# Chemistry at a binding site on a RelE/ParE family toxin from Thalassospira

## The site and the starting contacts

The target is a type II toxin-antitoxin system toxin of the RelE/ParE family. The binder is an antibody Fv, a heavy-chain and a light-chain variable domain. Every structure and every outcome below is computed, not measured.

Target sequence: MQPKQARRIRDVIKLIAENPARDDLDIKKMVNMDAYRVRVGQYRVIYSEDGHILDVIRVGVRGDVYKA

Starting design, heavy chain and light chain: VH: EVQLVESGGNLVQPGGSLRLSCEVSGFTISDHPMSWVRQAPGQGLEWLSIISSSGNTKYAESVKDRFTISRPDSKNTLYLQMNSLRAEDTGTYFCARIDKFYPLLMDVWGQGTTVTVSS VL: DIQMTQSPSSLSASVGDRVTITCQASQDIRSFLNWYQQKPGKAPKLLIYGADFSATGVSSKFSGSGSGTHFTLTISSLQPEDIATYYCQQHYSILSSFGGGTKVEIK

A model of the two together, with the target as the first chain:
């Protein structure tokens, strides 16, 4: 993952963690673990309640774009 | 493909009301946050309001309690109800789509509809 | 509220010139700043998001930089089709705000 993309993801996760009532992004709580997930661009990000990034999965490759 | 078309702009007297519409095509309106932005003649852009994908709303202080943003899910249309209109509400009103995966990124804009508040 | 100050408010430059526009935020907004171009009589168009990411289909002549409170938009070689007003937008707060705009003209 390019450093610029990594910075963008960290910034968004930090923004969300600082503002837990914010609902301009579609945040999901994970089933059976203390973690959340959100899409940032082409990436699905799994992060802890305190804002630590646990996993980053690229999902924006051609076959994974879900809207026109 | 993706298009936003505003309508409903008109000449209205101070204290009057007006309802703007923004018809969307190329996407499902409830999948994206949506926003209204206005521009007074010869002036800059002023953010007015946002409705989130979940339906929560926020407003700029200048229009709070006078304007209402709404998005009935049975229609692919965003609305702005404007009450107690003042001369300073004169301008071009744009609707904007906000990206689903990045905060407050207005990635598609309509061409605008013009509101004139004059006696 | 987060105040966004753009400078200059207007500028005039020659074809081929490198043009730099600045935007200042009243508080740290990290990299949550977008740039828009608005040509006369048209709707705004997204150019740059997240301080330095180009929007899809936008010419590489437009580049953004900055973080924290100070941001720049650079047009590497000004052409007549770049006559427009340019706006920054902070998107750190859900109560978003725009700078006052920079009008760019050809002399």
């Amino acid at each position: 993952m390019q450093p610029k993309q990594a910075r963008r993801i960290r910034d968004v996760i930090k923004l969300i963690a600082e503002n837990p009532a914010r609902d301009d992004l579609d945040i999901k709580k994970m089933v059976n673990m203390d973690a959340y997930r959100v899409r940032v661009g082409q990436y699905r990000v799994i992060y802890s309640e305190d804002g630590h990034i646990l996993d980053v999965i690229r999902v924006g490759v051609r076959g994974d774009v879900y809207k026109a | 493909e993706v298009q936003l078309v505003e309508s409903g702009g008109n000449l209205v007297q101070p204290g009057g009301s007006l309802r703007l519409s923004c018809e969307v095509s190329g996407f499902t309106i409830s999948d994206h946050p949506m926003s209204w932005v206005r521009q007074a003649p010869g002036q800059g852009l002023e953010w007015l309001s946002i409705i989130s994908s979940s339906g929560n709303t926020k407003y700029a202080e200048s229009v709070k309690d006078r304007f209402t943003i709404s998005r009935p899910d049975s229609k692919n249309t965003l609305y702005l109800q404007m009450n107690s209109l003042r001369a300073e509400d004169t301008g071009t009103y744009f609707c904007a789509r906000i990206d689903k995966f990045y905060p407050l990124l207005m990635d598609v804009w309509g061409q605008g509809t013009t509101v004139t508040v004059s006696s | 509220d987060i105040q966004m100050t753009q400078s200059p408010s207007s500028l005039s430059a020659s074809v081929g010139d490198r043009v730099t526009i600045t935007c200042q935020a009243s508080q740290d907004i990290r990299s949550f700043l977008n740039w828009y171009q608005q040509k006369p009589g048209k709707a705004p168009k997204l150019l740059i998001y997240g301080a330095d990411f180009s929007a899809t289909g936008v010419s590489s002549k437009f580049s953004g930089s900055g973080s924290g409170t100070h941001f720049t938009l650079t047009i590497s070689s000004l052409q007549p089709e770049d006559i427009a007003t340019y706006y920054c937008q902070q998107h750190y707060s859900i109560l978003s705000s725009f700078g006052g705009g920079t009008k760019v003209e050809i002399k």

Residues are numbered sequentially along each chain.

The site poses a problem of mixed charge. Target K4, R7, R8, K14, R22 and R39 make it strongly basic, yet acidic D11, E18 and D23 sit among them, and V12, L15 and L25 offer greasy patches between. A binder must match each charge locally and still cover the hydrophobic surface. In the starting model, the light chain lies along K4 to E18, while the heavy chain reaches D23, R39 and G41.

## Light-chain CDR3 and the edge near R22

The light-chain S93→D mutation is in CDR3, where S93 only grazes target R22. S93→D is worth a look, because it is predicted not to move binding to the target. The new aspartate still only grazes R22, and light-chain R30 gains packing on D11. An acid facing an arginine should be favorable, but the contact is probably too marginal to matter. The template stays as it was.

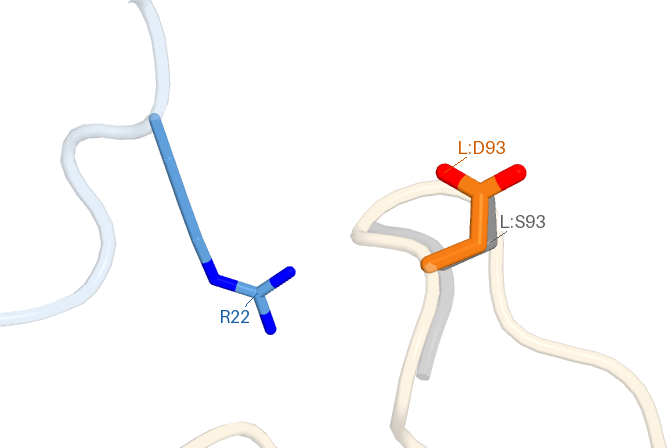
Close-up of light-chain S93→D with target R22; the old side chain is gray, the new one orange and the target blue. In every panel, a dashed line is a polar contact in that particular model; the discussion ignores those that don't recur across predictions.

The next variant combines heavy-chain L104→Y, in CDR3, with light-chain S93→E. Both original residues touch the target weakly, L104 at R22 and D24, S93 at R22. Binding to the target under L104→Y with S93→E is predicted to be impaired. Y104 keeps only a slight contact with D24, E93 still grazes R22, and light-chain R30 no longer sits close to K14. These contacts don't explain the loss, and the pair doesn't show which mutation is responsible. The template is kept.

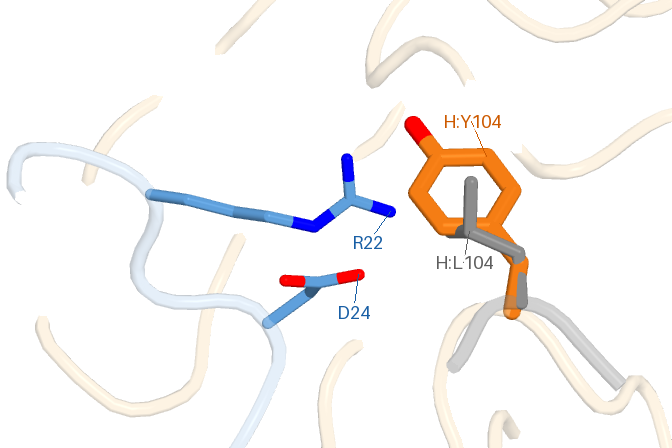
Close-up of heavy-chain L104→Y with target R22 and D24.

## Heavy-chain CDR3 over R8 and L25

Heavy-chain Y102→D is a single mutation in CDR3, where Y102 packs on target R8 and V12. Binding-wise, the Y102→D variant is predicted to be improved. D102 forms a salt bridge with R8 and packs on G41. The pose shifts: heavy-chain P103 trades V12 for a backbone hydrogen bond to R8, L104 packs on L25, and light-chain Y49 loses its hydrogen bond to R8. The likely gain is a negative charge set against a basic patch. This variant becomes the template.

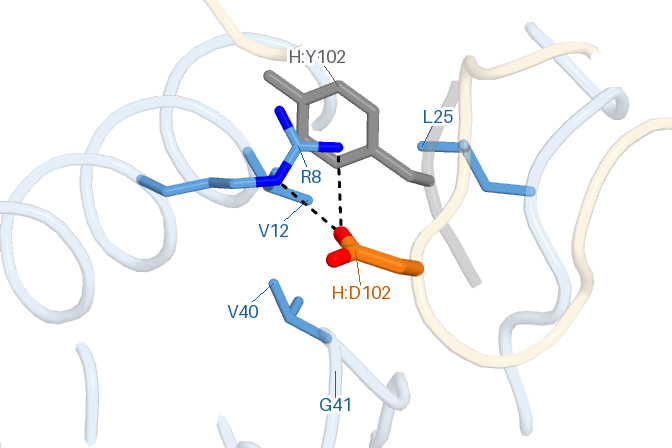
Close-up of heavy-chain Y102→D with target R8, V12, L25, V40 and G41.

Heavy-chain P103→K is then paired with light-chain F53→W, in CDR2. P103 packs on L25 and makes the backbone hydrogen bond to R8; F53 packs on K4, Q5 and R8. The pair is worth a look, because it is predicted not to move binding to the target. K103 packs on L25 and D26, and W53 covers the same three residues as F53. The pose shifts, heavy-chain K58 gains a salt bridge with D23, and D102 loses its packing on G41. Gains and losses seem to offset each other. The template is unchanged.

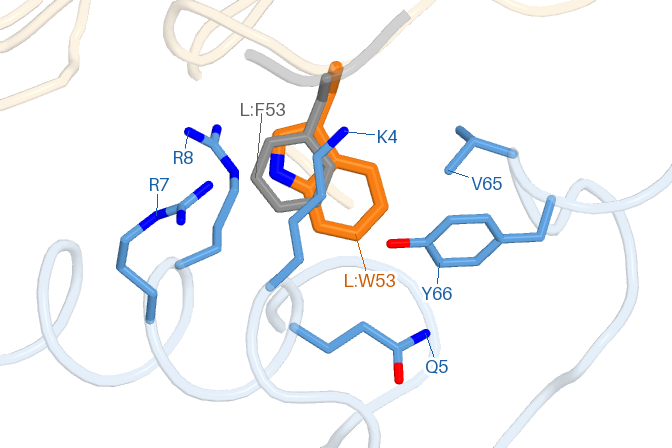
Close-up of light-chain F53→W with target K4, Q5, R7, R8, V65 and Y66.

## Between D11, K14 and R8

This variant joins heavy-chain I50→M, in CDR2, to light-chain R30→I, in CDR1. I50 only brushes D24. R30 packs on D11 and K14 and forms a salt bridge with E18, but its positive charge also lies close to that of K14. Binding to the target under I50→M with R30→I is predicted to be improved. M50 is as peripheral as I50, while I30 keeps the packing on D11 and K14. Relief from repulsion at K14 may outweigh the lost salt bridge, though the two mutations aren't separated. Both are carried forward in the new template.

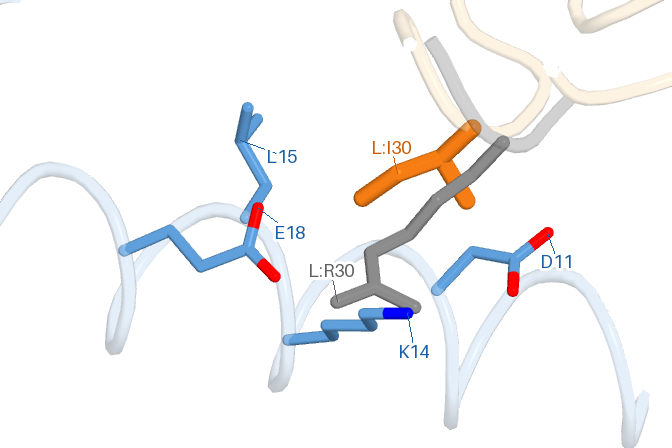
Close-up of light-chain R30→I with target D11, K14, L15 and E18.

Heavy-chain D102→Y, which restores the starting residue, comes with light-chain F53→L. In the template, D102 forms salt bridges with R8 and R62, and F53 packs on K4, Q5 and R8. Binding-wise, the D102→Y and F53→L variant is predicted to be severely impaired. Y102 packs on R8 and V12, L53 loses Q5, and the pose shifts. Loss of the acid among arginines is a plausible cause, but the smaller L53 may contribute too. The template stands.

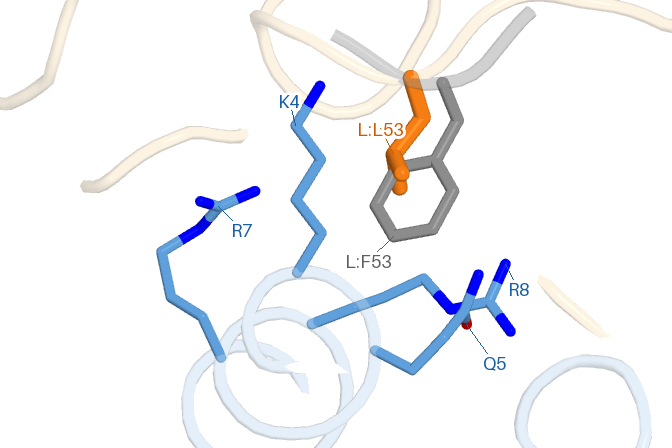
Close-up of light-chain F53→L with target K4, Q5, R7 and R8.

Two light-chain mutations follow together, S31→G in CDR1 and F53→K in CDR2. S31 hydrogen-bonds to D11, and F53 again packs on K4, Q5 and R8. The pair is worth a look, because it is predicted to impair binding to the target badly. G31 merely grazes D11, K53 touches only K4, and light-chain Y49 loses its packing on R8 as the pose shifts. A lysine placed among basic residues is probably unfavorable, but the share of each mutation is unknown. The template remains.

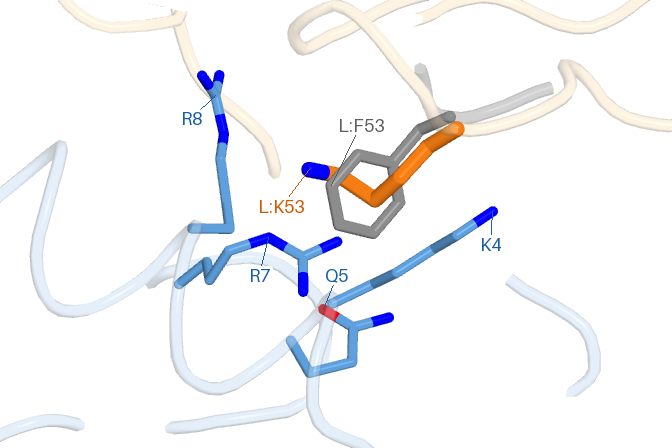
Close-up of light-chain F53→K with target K4, Q5, R7 and R8.

## Heavy-chain CDR3 and light-chain Y92

Heavy-chain F101→N is combined with light-chain Y92→V, one in each CDR3. F101 packs on R39 and shares a backbone-to-backbone hydrogen bond with G41. Y92 packs on L15, hydrogen-bonds to E18 and makes a backbone hydrogen bond to R22. Binding to the target under F101→N with Y92→V is predicted to be severely impaired. The model doesn't place the variant reliably, so its new contacts can't be read. Two aromatic rings are lost at once, and either loss could matter. The template is retained.

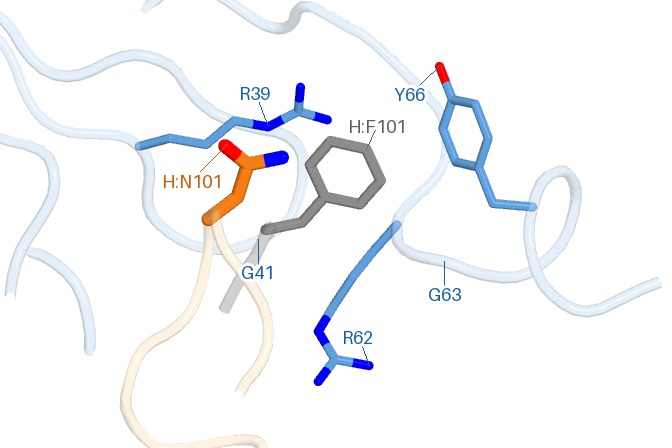
Close-up of heavy-chain F101→N, laid onto the earlier design's pose, with target R39, G41, R62, G63 and Y66.

Light-chain Y92→Q tests that tyrosine alone, against the same contacts with L15, E18 and R22. Binding-wise, the Y92→Q variant is predicted to be severely impaired. Q92 keeps the backbone hydrogen bond to R22 but loses L15 and E18, and the pose shifts. Glutamine is polar and has no ring, so it probably can't replace the tyrosine's cover over L15. The template doesn't change.

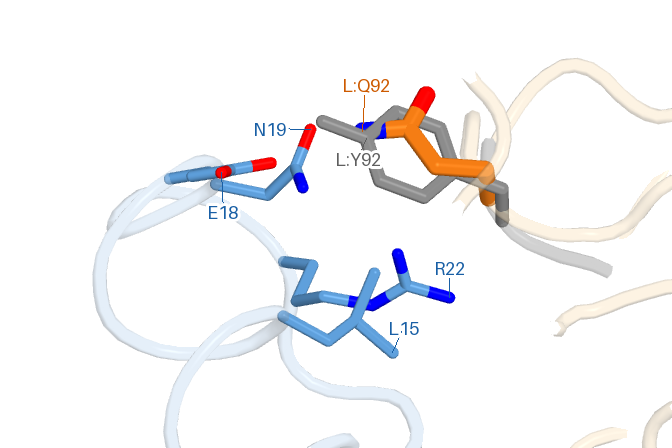
Close-up of light-chain Y92→Q with target L15, E18, N19 and R22.

Heavy-chain D102→N swaps an acid for a neutral side chain of nearly the same size, at the residue that bridges R8 and R62. D102→N is worth a look, because it is predicted to impair binding to the target. N102 has only slight contact with R8 and G41. With size nearly constant, the missing negative charge is the likely reason. D102 stays in the template.

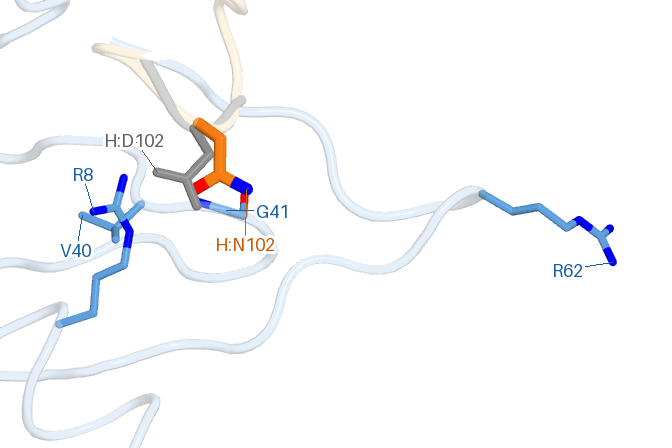
Close-up of heavy-chain D102→N with target R8, V40, G41 and R62.

## The loops facing L25, D11, D23 and K4

Heavy-chain P103→K returns, now with light-chain S31→R. P103 packs on L25, and S31 hydrogen-bonds to D11. Binding to the target under P103→K with S31→R is predicted to be improved. K103 packs on L25 and D26. R31 forms a salt bridge with D11 and packs on R7, despite the like charge there. New positive charge near acidic residues probably helps, but the credit can't be divided. Both mutations enter the template.

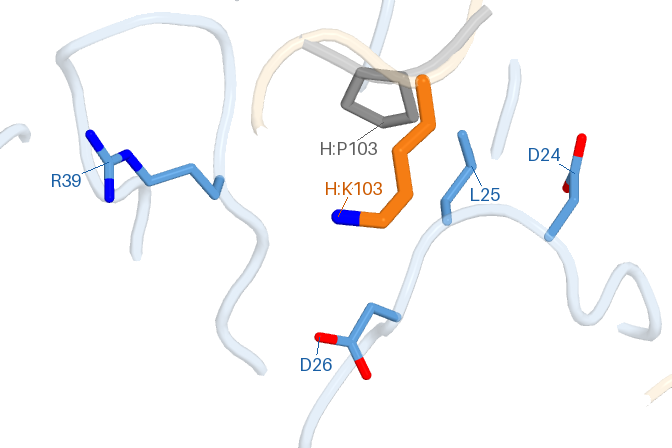
Close-up of heavy-chain P103→K with target D24, L25, D26 and R39.

Heavy-chain N56→S is a CDR2 mutation at D23, where N56 packs and hydrogen-bonds to both the backbone and the side chain. Binding-wise, the N56→S variant is predicted to be unchanged. S56 keeps a hydrogen bond to D23 but loses the packing and the bond to the backbone. A small polar residue seems to suffice here. The template keeps N56.

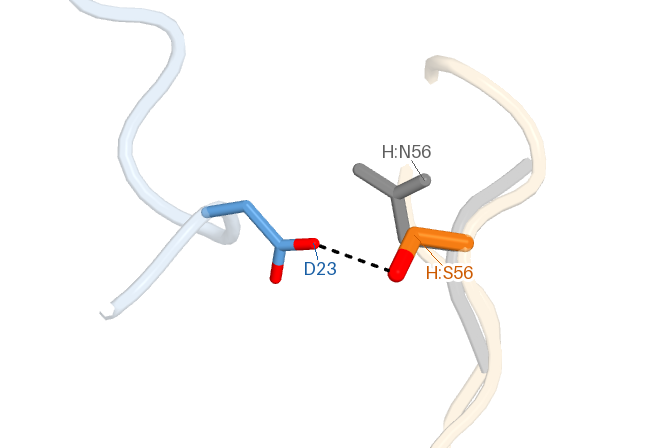
Close-up of heavy-chain N56→S with target D23.

Light-chain D52→T and T56→Q both fall in CDR2. D52 forms a salt bridge with R7, packs on K4 and makes a backbone hydrogen bond to it; T56 packs on V65. The pair is worth a look, because it is predicted to impair binding to the target severely. No reliable placement emerges, so the new contacts remain unknown. Threonine can't supply the charge that D52 offers R7, a likely factor, although T56→Q isn't tested separately. The template holds.

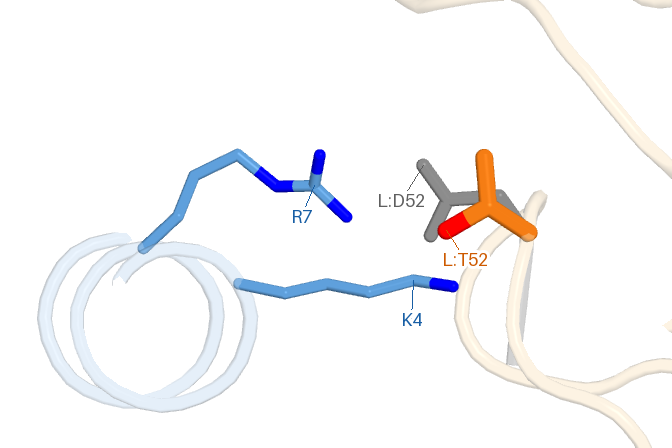
Close-up of light-chain D52→T, laid onto the earlier design's pose, with target K4 and R7.

## Light-chain CDR1 against the D11 to L15 helix

Light-chain F32→I alters a CDR1 residue that packs on D11, V12 and L15. Binding to the target under F32→I is predicted to be preserved. I32 reaches only L15, but I30 also packs there, D52 gains a salt bridge with K4, and Y49 loses R8. Isoleucine is still hydrophobic, which probably suits L15. F32 remains in the template.

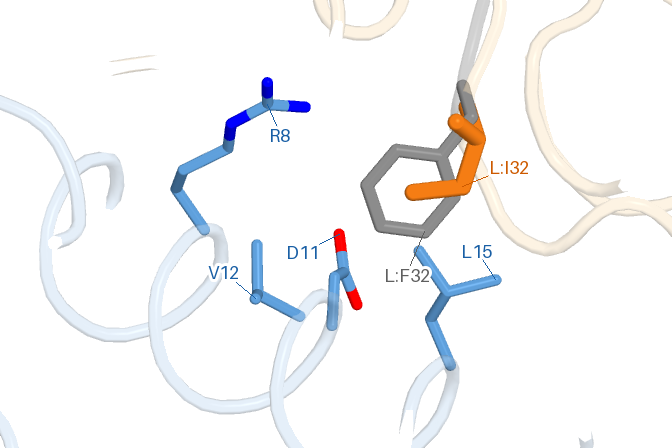
Close-up of light-chain F32→I with target R8, D11, V12 and L15.

Light-chain R31→H is joined by F32→Y. R31 bridges D11 and packs on R7; F32 covers D11, V12 and L15. Binding-wise, the R31→H and F32→Y variant is predicted to be impaired. H31 packs on R7 and hydrogen-bonds to D11, while Y32 hydrogen-bonds to the backbone of D11 and V12 but no longer packs on V12. The pose shifts, and the heavy chain loses the K58 salt bridge with D23 and the F101 backbone bond with G41. A weaker charge match at D11 may contribute, but the mutations aren't separated. The template is unchanged.

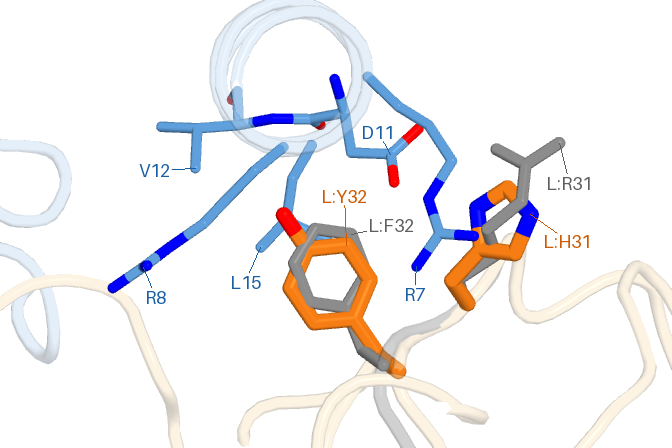
Close-up of light-chain R31→H and F32→Y with target R7, R8, D11, V12 and L15.

## The best design

The best design carries heavy-chain I50→M, Y102→D and P103→K with light-chain R30→I and S31→R. Its binding is predicted to be far better than that of the starting design, and its modelled interface is confident.

Best design, heavy chain and light chain: VH: EVQLVESGGNLVQPGGSLRLSCEVSGFTISDHPMSWVRQAPGQGLEWLSMISSSGNTKYAESVKDRFTISRPDSKNTLYLQMNSLRAEDTGTYFCARIDKFDKLLMDVWGQGTTVTVSS VL: DIQMTQSPSSLSASVGDRVTITCQASQDIIRFLNWYQQKPGKAPKLLIYGADFSATGVSSKFSGSGSGTHFTLTISSLQPEDIATYYCQQHYSILSSFGGGTKVEIK

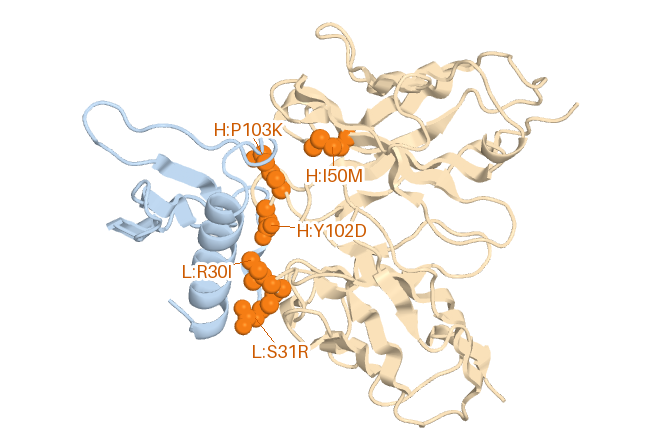
The whole final complex, target pale blue and binder pale orange, with the side chains that differ from the start as orange spheres.

## What this target wants from a binder

The predictions favor an acid at heavy-chain 102, facing R8. Asparagine there is worse alone, and tyrosine is worse both as the starting residue and, alongside F53→L, on return. They also favor tyrosine at light-chain 92, over L15 and E18: glutamine alone is costly, and valine fails in company with F101→N.

Other positions carry more doubt. Light-chain 53 appears to want a large aromatic side chain over K4 and R8, since tryptophan is tolerated while leucine and lysine appear only in poor pairs. Light-chain D52, opposite R7, and heavy-chain F101, by R39 and G41, look important but are never tested alone. Near D11, arginine at light-chain 31 looks favorable, and isoleucine at 30 avoids crowding K14 with positive charge; both arrive with partners. Light-chain 32 needs a hydrophobic side chain, and isoleucine serves about as well as phenylalanine.

Heavy-chain 56 needs only a small polar residue at D23, and a light-chain S93→D mutation beside R22 brings nothing. Best avoided, on these predictions, are neutralizing the acid that faces R8 and stripping the aromatic cover from L15; adding positive charge beside K4 and R8 also looks unwise.